# A helical minibinder against a Methylobacterium DUF4926 protein

Target sequence: MRRFLIDELDAVTLDVATQTSDGETVPAGTTGTVMAVWGQAEAFEVEFDEPFTGLARVDPSMIRAHQRHE

Starting binder sequence: SKSAEEIIDEIMNIMMEYIEKSGSGIDAKEFKEEVKEMLKRMKNAPPETQKIIRAMIFRMFVEYLDPDVFEKLLERQ

This is the structural model for those sequences.
């Protein structure tokens, strides 16, 4: 079993800027929380908060670092 | 920008219409009631617990719906 794959509730840090689903910009270096995992970890839905900025689709290539939850 | 609760409500409303029209076999009313109960619990919870509950709600969305359909619903926002 592969336990190092990015999973729900893990924190991920962006390597590139992106936009939330409603068009708000999230700069490179921002950390968010994985809310959903699509396919075999081919894409993620990531929540950016504190304050809440929105939800964005994030691909593995966009991620600089991740921290496992717990 | 919108709050996390507002985004979840919007997605749920769109998803409920999809579920009812698609004949997916999911009891749309029961699914909606379960999500609404989780949202109620979220409102009374500390921020860290709210984040966990949101992830549980999204897990329900992914488990019961086609991921491609879910992604297309988000793009319509």
């Amino acid at each position: 079993m592969r336990r190092f794959l990015i999973d729900e509730l893990d924190a991920v840090t962006l390597d590139v800027a992106t936009q939330t689903s409603d068009g708000e910009t999230v700069p490179a270096g921002t950390t968010g929380t994985v809310m959903a995992v699509w396919g075999q970890a081919e894409a993620f839905e990531v929540e950016f908060d504190e304050p809440f900025t929105g939800l964005a689709r994030v691909d593995p290539s966009m991620i600089r670092a991740h921290q496992r939850h717990e | 920008s919108k709050s996390a609760e507002e985004i979840i409500d919007e997605i749920m409303n769109i998803m409920m219409e999809y579920i009812e029209k698609s004949g997916s076999g999911i009891d749309a009313k029961e699914f909606k009631e379960e999500v609404k109960e989780m949202l109620k619990r979220m409102k009374n919870a500390p921020p860290e617990t709210q984040k966990i509950i949101r992830a549980m709600i999204f897990r329900m969305f992914v488990e019961y719906l086609d991921p491609d359909v879910f992604e297309k619903l988000l793009e319509r926002q």

The target is a DUF4926 domain-containing protein from an unclassified Methylobacterium, and the binder is a 77-residue minibinder with four helices. The site lies largely on strands, where the target's hydrophobic L9, M35, W38 and L55 sit among its acidic E8, E45 and E47 and its basic R57. In the starting design, helix 3 covers much of this surface, helix 4 meets target W38 and R57, and helix 1 rests against target F52.

All structures and binding effects described here are computed, and none has been measured. Each step makes one or more replacements in the reference, the best design so far. Residues belong to the binder unless identified as the target's.

## 1. A4K

For binding to the target, A4K is predicted to be very harmful. A4, in helix 1, lies against target F52, and with lysine there the binder cannot be placed reliably. A long, charged side chain may be hard to accommodate as this design sits on the target. The starting design remains the reference.

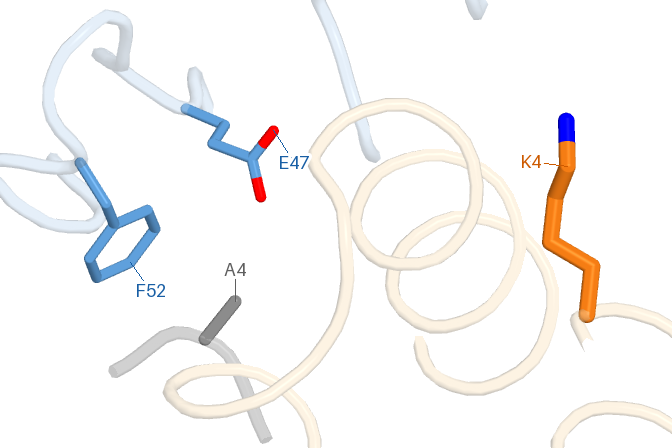
A4K laid onto the earlier pose near target E47 and F52, with the old side chain gray, the new one orange and target residues blue. Throughout, dashed lines are the polar contacts of just the one model drawn; the text follows the consensus of the predictions, so the two can differ.

## 2. K51F, R54L, E71M and L74F

The variant with K51F, R54L, E71M and L74F is modelled as a severely compromised binder. In helix 3, K51 and R54 form salt bridges with target D49 and E47, respectively. In helix 4, E71 lies against target R57, and L74 grazes target S21 and E45. The variant has no dependable pose, plausibly because hydrophobic groups now face charged partners, and it is discarded.

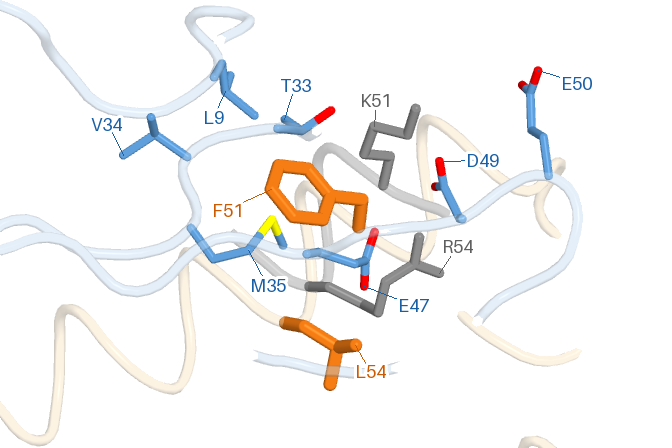
K51F and R54L laid onto the earlier pose, near target T33, E47 and D49.

## 3. I11R and A55V

I11R and A55V are evaluated together, and the predicted effect on binding is strongly favorable. I11, in helix 1, has no steady target contact, whereas arginine reaches target E45 and forms a salt bridge. In helix 3, valine keeps alanine's contacts with target L9 and M35 and adds target E8. Nearby, K51 gains contact with target L9, while R59 loses its packing against target E8.

A new charge pair and a better-filled hydrophobic patch could both contribute, and this step does not separate them. Both replacements enter the reference.

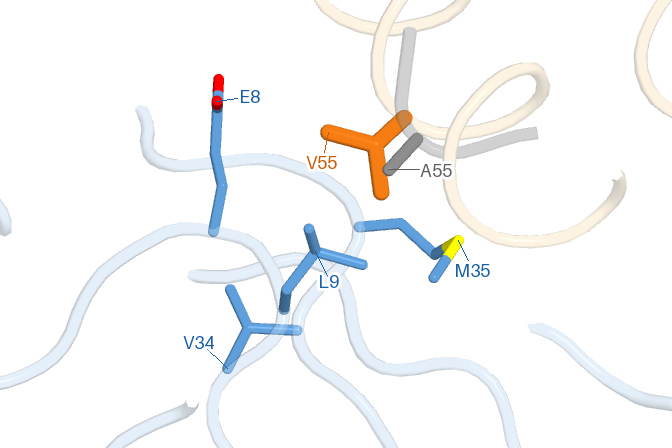
A55V beside target E8, L9, V34 and M35.

## 4. K2L, V55S, F61M and E71Q

If K2L, V55S, F61M and E71Q are made, binding is expected to be much poorer. In the reference, K2 in the N-terminal loop has a backbone hydrogen bond to target D22, V55 covers target L9 and M35, F61 skims target W38, and E71 pairs with target R57. No reliable complex emerges for the variant. A small, polar serine may suit the hydrophobic patch badly, but its effect is not isolated. The reference stands.

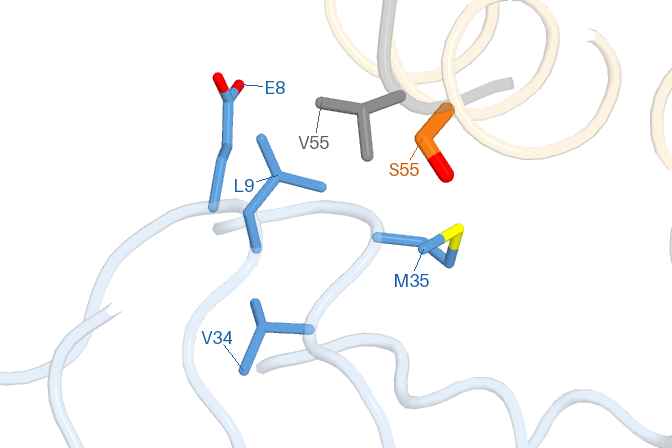
V55S laid onto the earlier pose, with target E8, L9, V34 and M35.

## 5. F58Y

For F58Y, the prediction in brief is better binding. Phenylalanine at this helix 3 position contacts target M35, and tyrosine engages both target M35 and L55. The replacement preserves the aromatic ring and adds a hydroxyl, and the benefit may come from broader coverage of these nonpolar side chains. Y58 is carried forward.

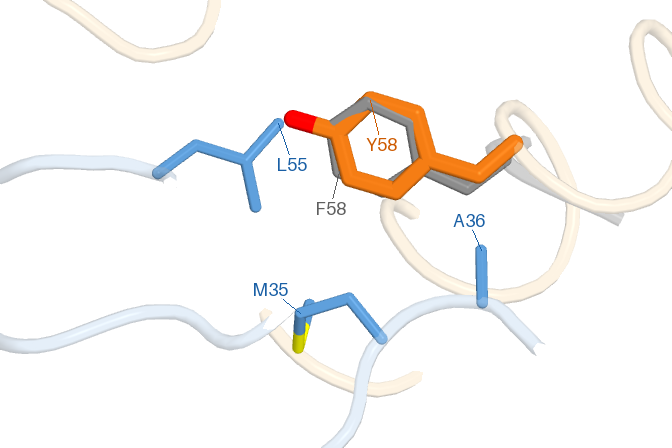
F58Y beside target M35, A36 and L55.

## 6. R54L, V55T, P67W and E71I

After R54L, V55T, P67W and E71I, the binder is predicted to show a large loss in affinity. R54 and E71 give up the charges that pair with target E47 and R57. Threonine puts a hydroxyl where V55 meets target L9 and M35, and a bulky tryptophan replaces a helix 4 proline that only brushes target W38. Any of these could matter, and the variant's placement is too uncertain to say which. None is kept.

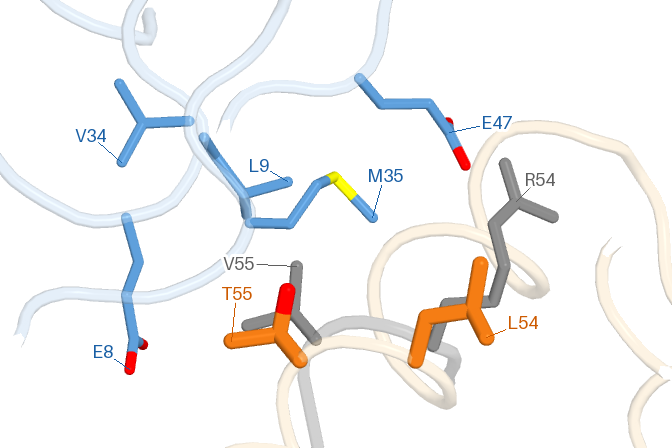
V55T and R54L laid onto the earlier pose, near target L9, M35 and E47.

## 7. E71R

For binding to the target, E71R is computed to be harmful. E71 forms a salt bridge from helix 4 to target R57, while arginine finds no steady partner. The reversal puts a positive side chain near a positive target residue, so repulsion may explain the decline. The reference keeps E71.

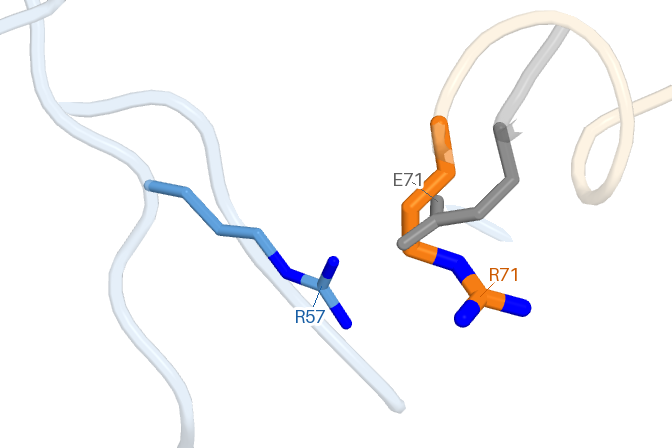
E71R with target R57.

## 8. F61L

Variant F61L is predicted to behave as a weaker binder. F61, in helix 3, has only marginal contact with target W38. Leucine has no steady contact, although A4 and I7 now rest against target F52. These contacts do not readily explain the result; the ring may help to support the binder's own fold. F61 is retained.

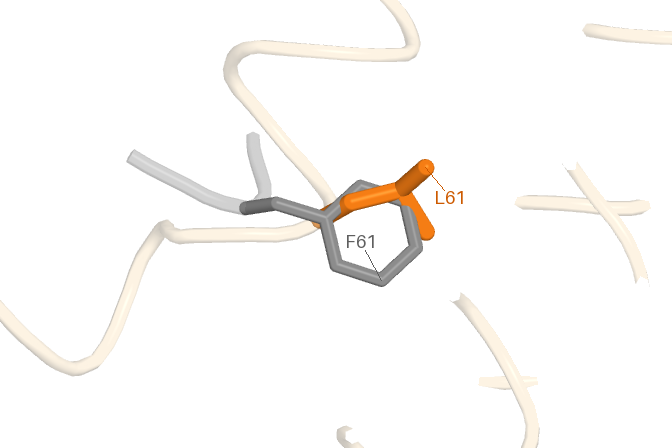
F61L with the old binder laid onto the new pose and no target residue close enough to be drawn.

## 9. S1Y, I7Y, V55M and F61Y

S1Y, I7Y, V55M and F61Y are assessed as a set, and the computed verdict is strongly unfavorable. Position 1 trades a hydrogen bond to the backbone of target T53 for contact with target D22. Y7 keeps isoleucine's contact with target L55, adds target F52 and G54, and hydrogen-bonds to target S21. M55 meets the same residues as valine, and Y61 loses the faint contact with target W38.

Meanwhile, R11 switches its salt bridge from target E45 to target D22, and K2 loses its backbone hydrogen bond. The larger side chains may gain contacts at the expense of more useful ones. The reference is unchanged.

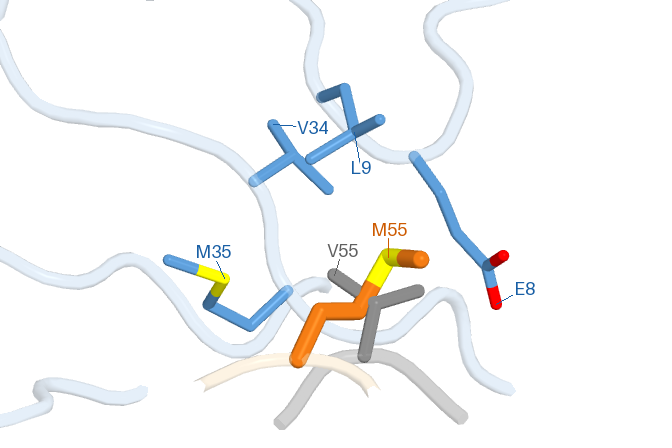
V55M beside target E8, L9, V34 and M35.

## 10. L74M

If L74M is made, binding is expected to be comparable. L74, in helix 4, grazes target E45, and methionine lightly touches target E45 and R57. Elsewhere, A4 meets target F52 and L65 meets target W38, without evident benefit. This peripheral position seems to accept either nonpolar side chain, and the reference keeps leucine.

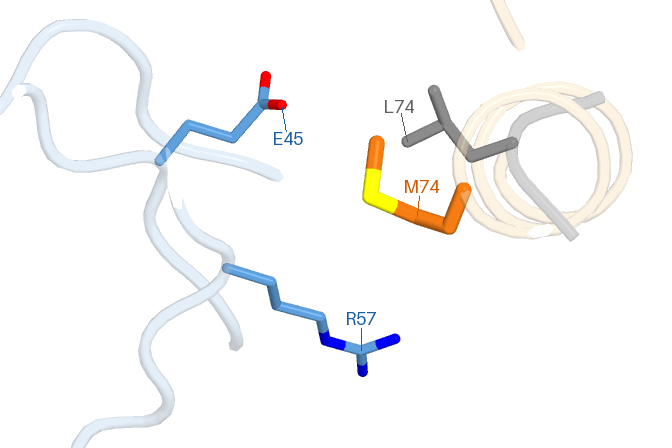
L74M near target E45 and R57.

## 11. R54L, Y58K, P67V and E71N

For R54L, Y58K, P67V and E71N, the prediction is much worse binding. The set removes the charges that pair with target E47 and R57, alters the proline near target W38, and puts lysine in place of the ring covering target M35 and L55. A charge on that nonpolar surface is probably costly, but no trustworthy pose is available and the effects cannot be separated. The variant is set aside.

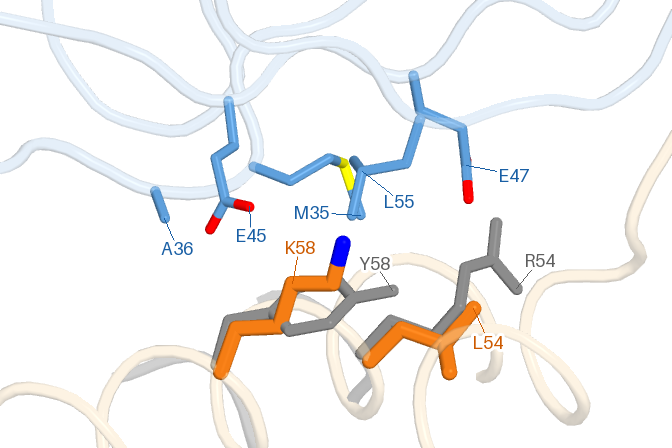
Y58K and R54L laid onto the earlier pose, near target M35, E47 and L55.

## 12. R11Q

After R11Q, the modelled affinity falls far below that of the reference. The salt bridge to target E45 disappears, and glutamine makes no steady contact. The binder also shifts, and K51 loses contact with target T33. This single replacement suggests that arginine's reach and charge help to hold the whole binder in position. R11 stays.

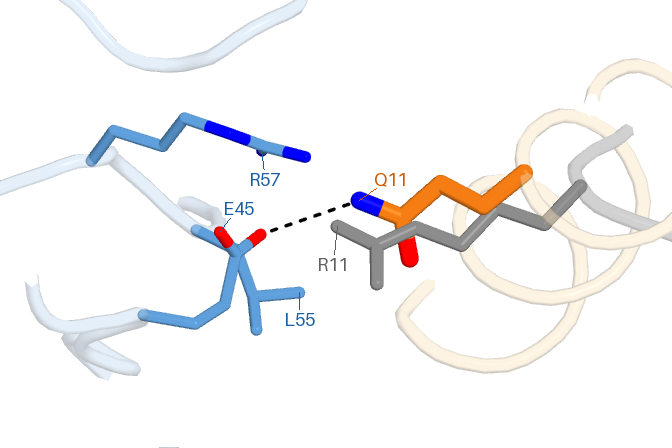
R11Q near target E45, L55 and R57.

## 13. K51H

For binding to the target, K51H is predicted to be highly damaging. K51 extends from helix 3 across target L9, T33 and M35, and the histidine variant has no well-defined placement. Lysine has a flexible hydrocarbon stem and a charged tip, which may suit a nonpolar patch bordered by acids better than a short, mostly neutral ring does. The reference keeps K51.

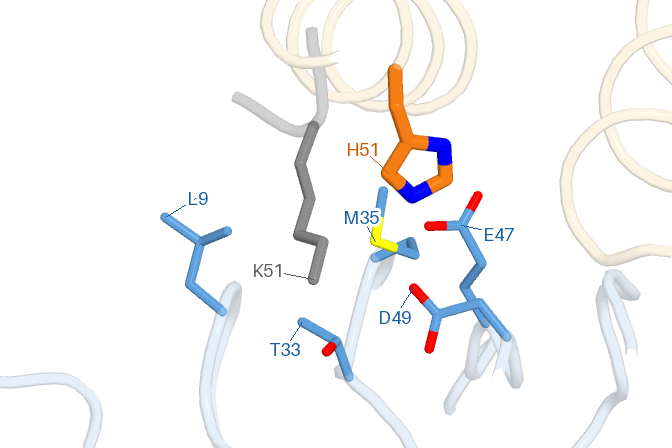
K51H laid onto the earlier pose, with target L9, T33, M35, E47 and D49.

## 14. K51N, Y58T, F70V and E71W

The variant with K51N, Y58T, F70V and E71W is modelled as a far weaker binder. Shorter side chains replace K51 over target L9, Y58 over target M35 and L55, and F70 against target W38, while tryptophan removes the charge facing target R57. Reduced hydrophobic coverage is a plausible cause, though the variant's own contacts are uncertain. Nothing is carried forward.

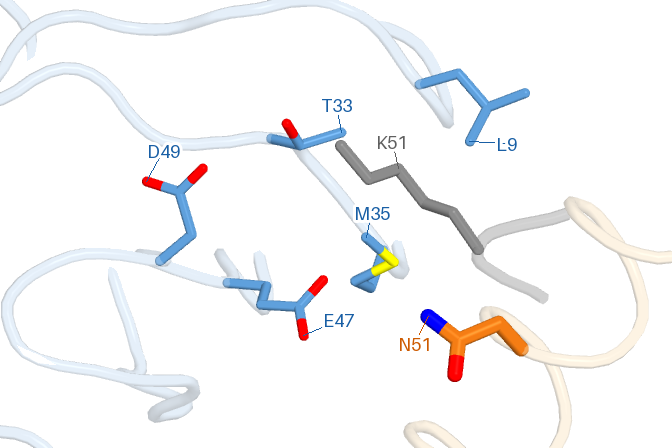
K51N with target L9, T33, M35, E47 and D49.

## 15. A4K and E71Q

A4K and E71Q are evaluated together, and the predicted effect is neutral. A4 scarcely reaches target E47, whereas K4 lies along target E47 and T53 and forms salt bridges with target E47 and D49. Q71 retains only a slight contact with target R57 in place of the salt bridge. K2 exchanges its backbone hydrogen bond for a salt bridge with target D22, but E10 also approaches that like-charged residue.

The new charge pairs bring no net gain, so the reference stands. Still, the lysine that fares so badly in step 1 is accommodated here, perhaps because the intervening replacements alter how helix 1 sits.

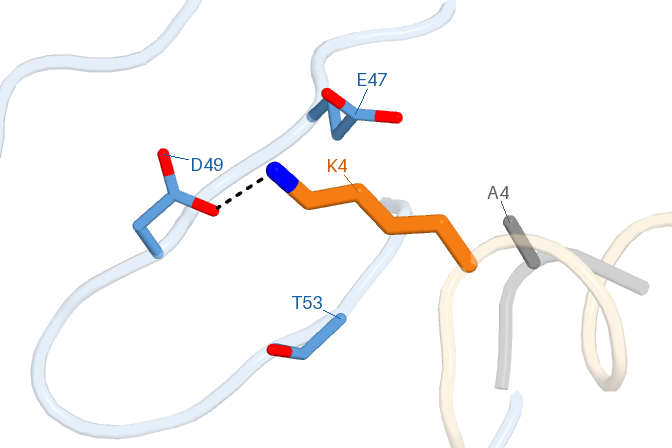
A4K beside target E47, D49 and T53.

## 16. A4K, K29V, F70M and E75K

If A4K, K29V, F70M and E75K are made, binding is expected to be better. K4 again pairs with target E47 and D49, with the same changes around target D22, and K51 loses contact with target T33. M70 takes over phenylalanine's contact with target W38. Positions 29, in helix 2, and 75, in helix 4, have no steady target contact before or after.

K4 makes the most visible new contacts, but it also makes them in step 15 without a net gain. A more adaptable side chain at 70, or less negative charge near an acidic target, may contribute. All four replacements enter the reference, and none can be credited alone.

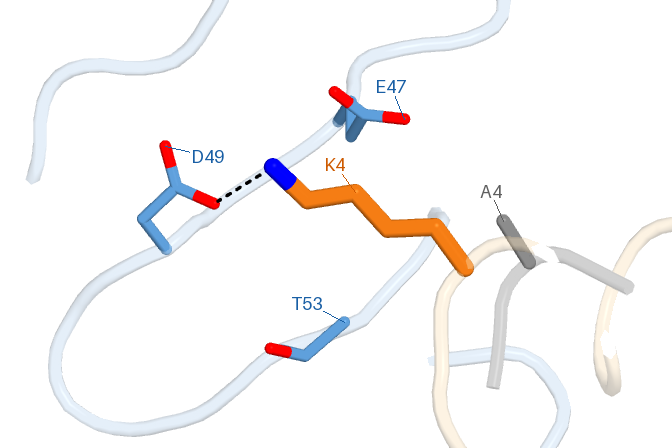
A4K with target E47, D49 and T53.

## 17. E71Q

For E71Q alone, the prediction is essentially no change in binding. The salt bridge with target R57 becomes a hydrogen bond. Read alongside step 7, this suggests that a neutral hydrogen-bond acceptor serves about as well as an acid, while a positive side chain does not. The reference retains E71.

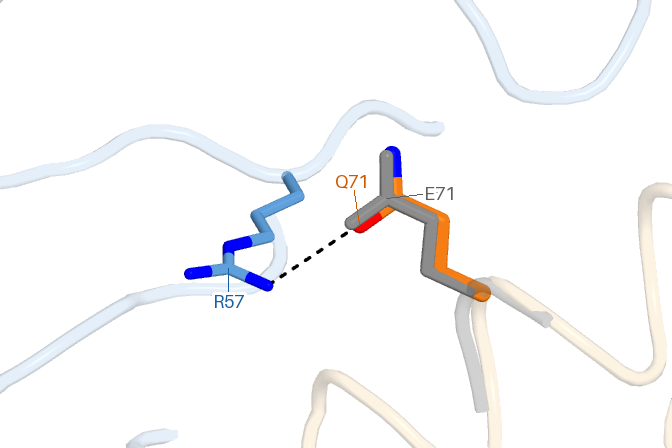
E71Q with target R57.

## 18. K2N and K51V

After K2N and K51V, the binder is predicted to lose much of its affinity. K2 forms a salt bridge with target D22, and K51 rests on target L9. Without these lysines, no convincing bound arrangement emerges. The result agrees with the sensitivity of position 51 in step 13, although K2N may share the responsibility. Neither replacement is kept.

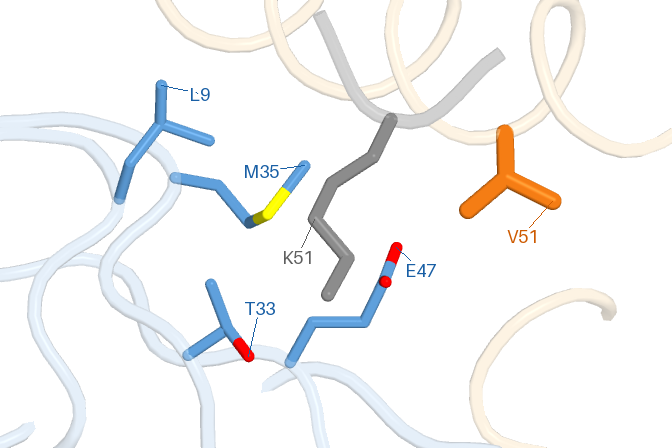
K51V laid onto the earlier pose, with target L9, T33, M35 and E47.

## The resulting design

The best design overall is that of step 16, which is predicted to bind far better than the start. It carries A4K, I11R, K29V, A55V, F58Y, F70M and E75K.

Final binder sequence: SKSKEEIIDERMNIMMEYIEKSGSGIDAVEFKEEVKEMLKRMKNAPPETQKIIRVMIYRMFVEYLDPDVMEKLLKRQ

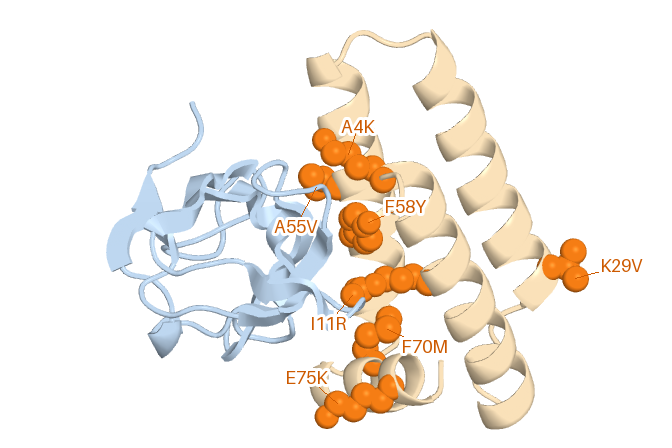
The whole final complex, with the target pale blue, the binder pale orange and the side chains that differ from the start as orange spheres.

## What the target asks of a binder

The predictions favor nonpolar coverage of the target's strands, bordered by positive side chains that meet its acids. Helix 3 supplies the center, with a compact valine at 55 against target L9 and M35, and tyrosine in preference to phenylalanine at 58, over target M35 and L55. V62, L65, P67 and M70 gather around target W38.

Among the charged positions, single replacements give the strongest support to arginine at 11, paired with target E45, and lysine at 51, lying against target L9. The favored design also pairs K2 with target D22, K4 with target E47 and D49, R54 with target E47, and R59 with target E8. Their separate contributions are unresolved, and lysine at 4 depends on the surrounding design. Opposite target R57, position 71 accepts glutamate or glutamine, while the peripheral position 74 accepts leucine or methionine.

The predictions argue against arginine at 71, glutamine at 11, histidine at 51, and leucine in place of F61, despite that ring's slight contact. They also disfavor combinations that strip charges from the rim, put small polar or charged groups at 55 and 58, or add bulk at several interface positions at once.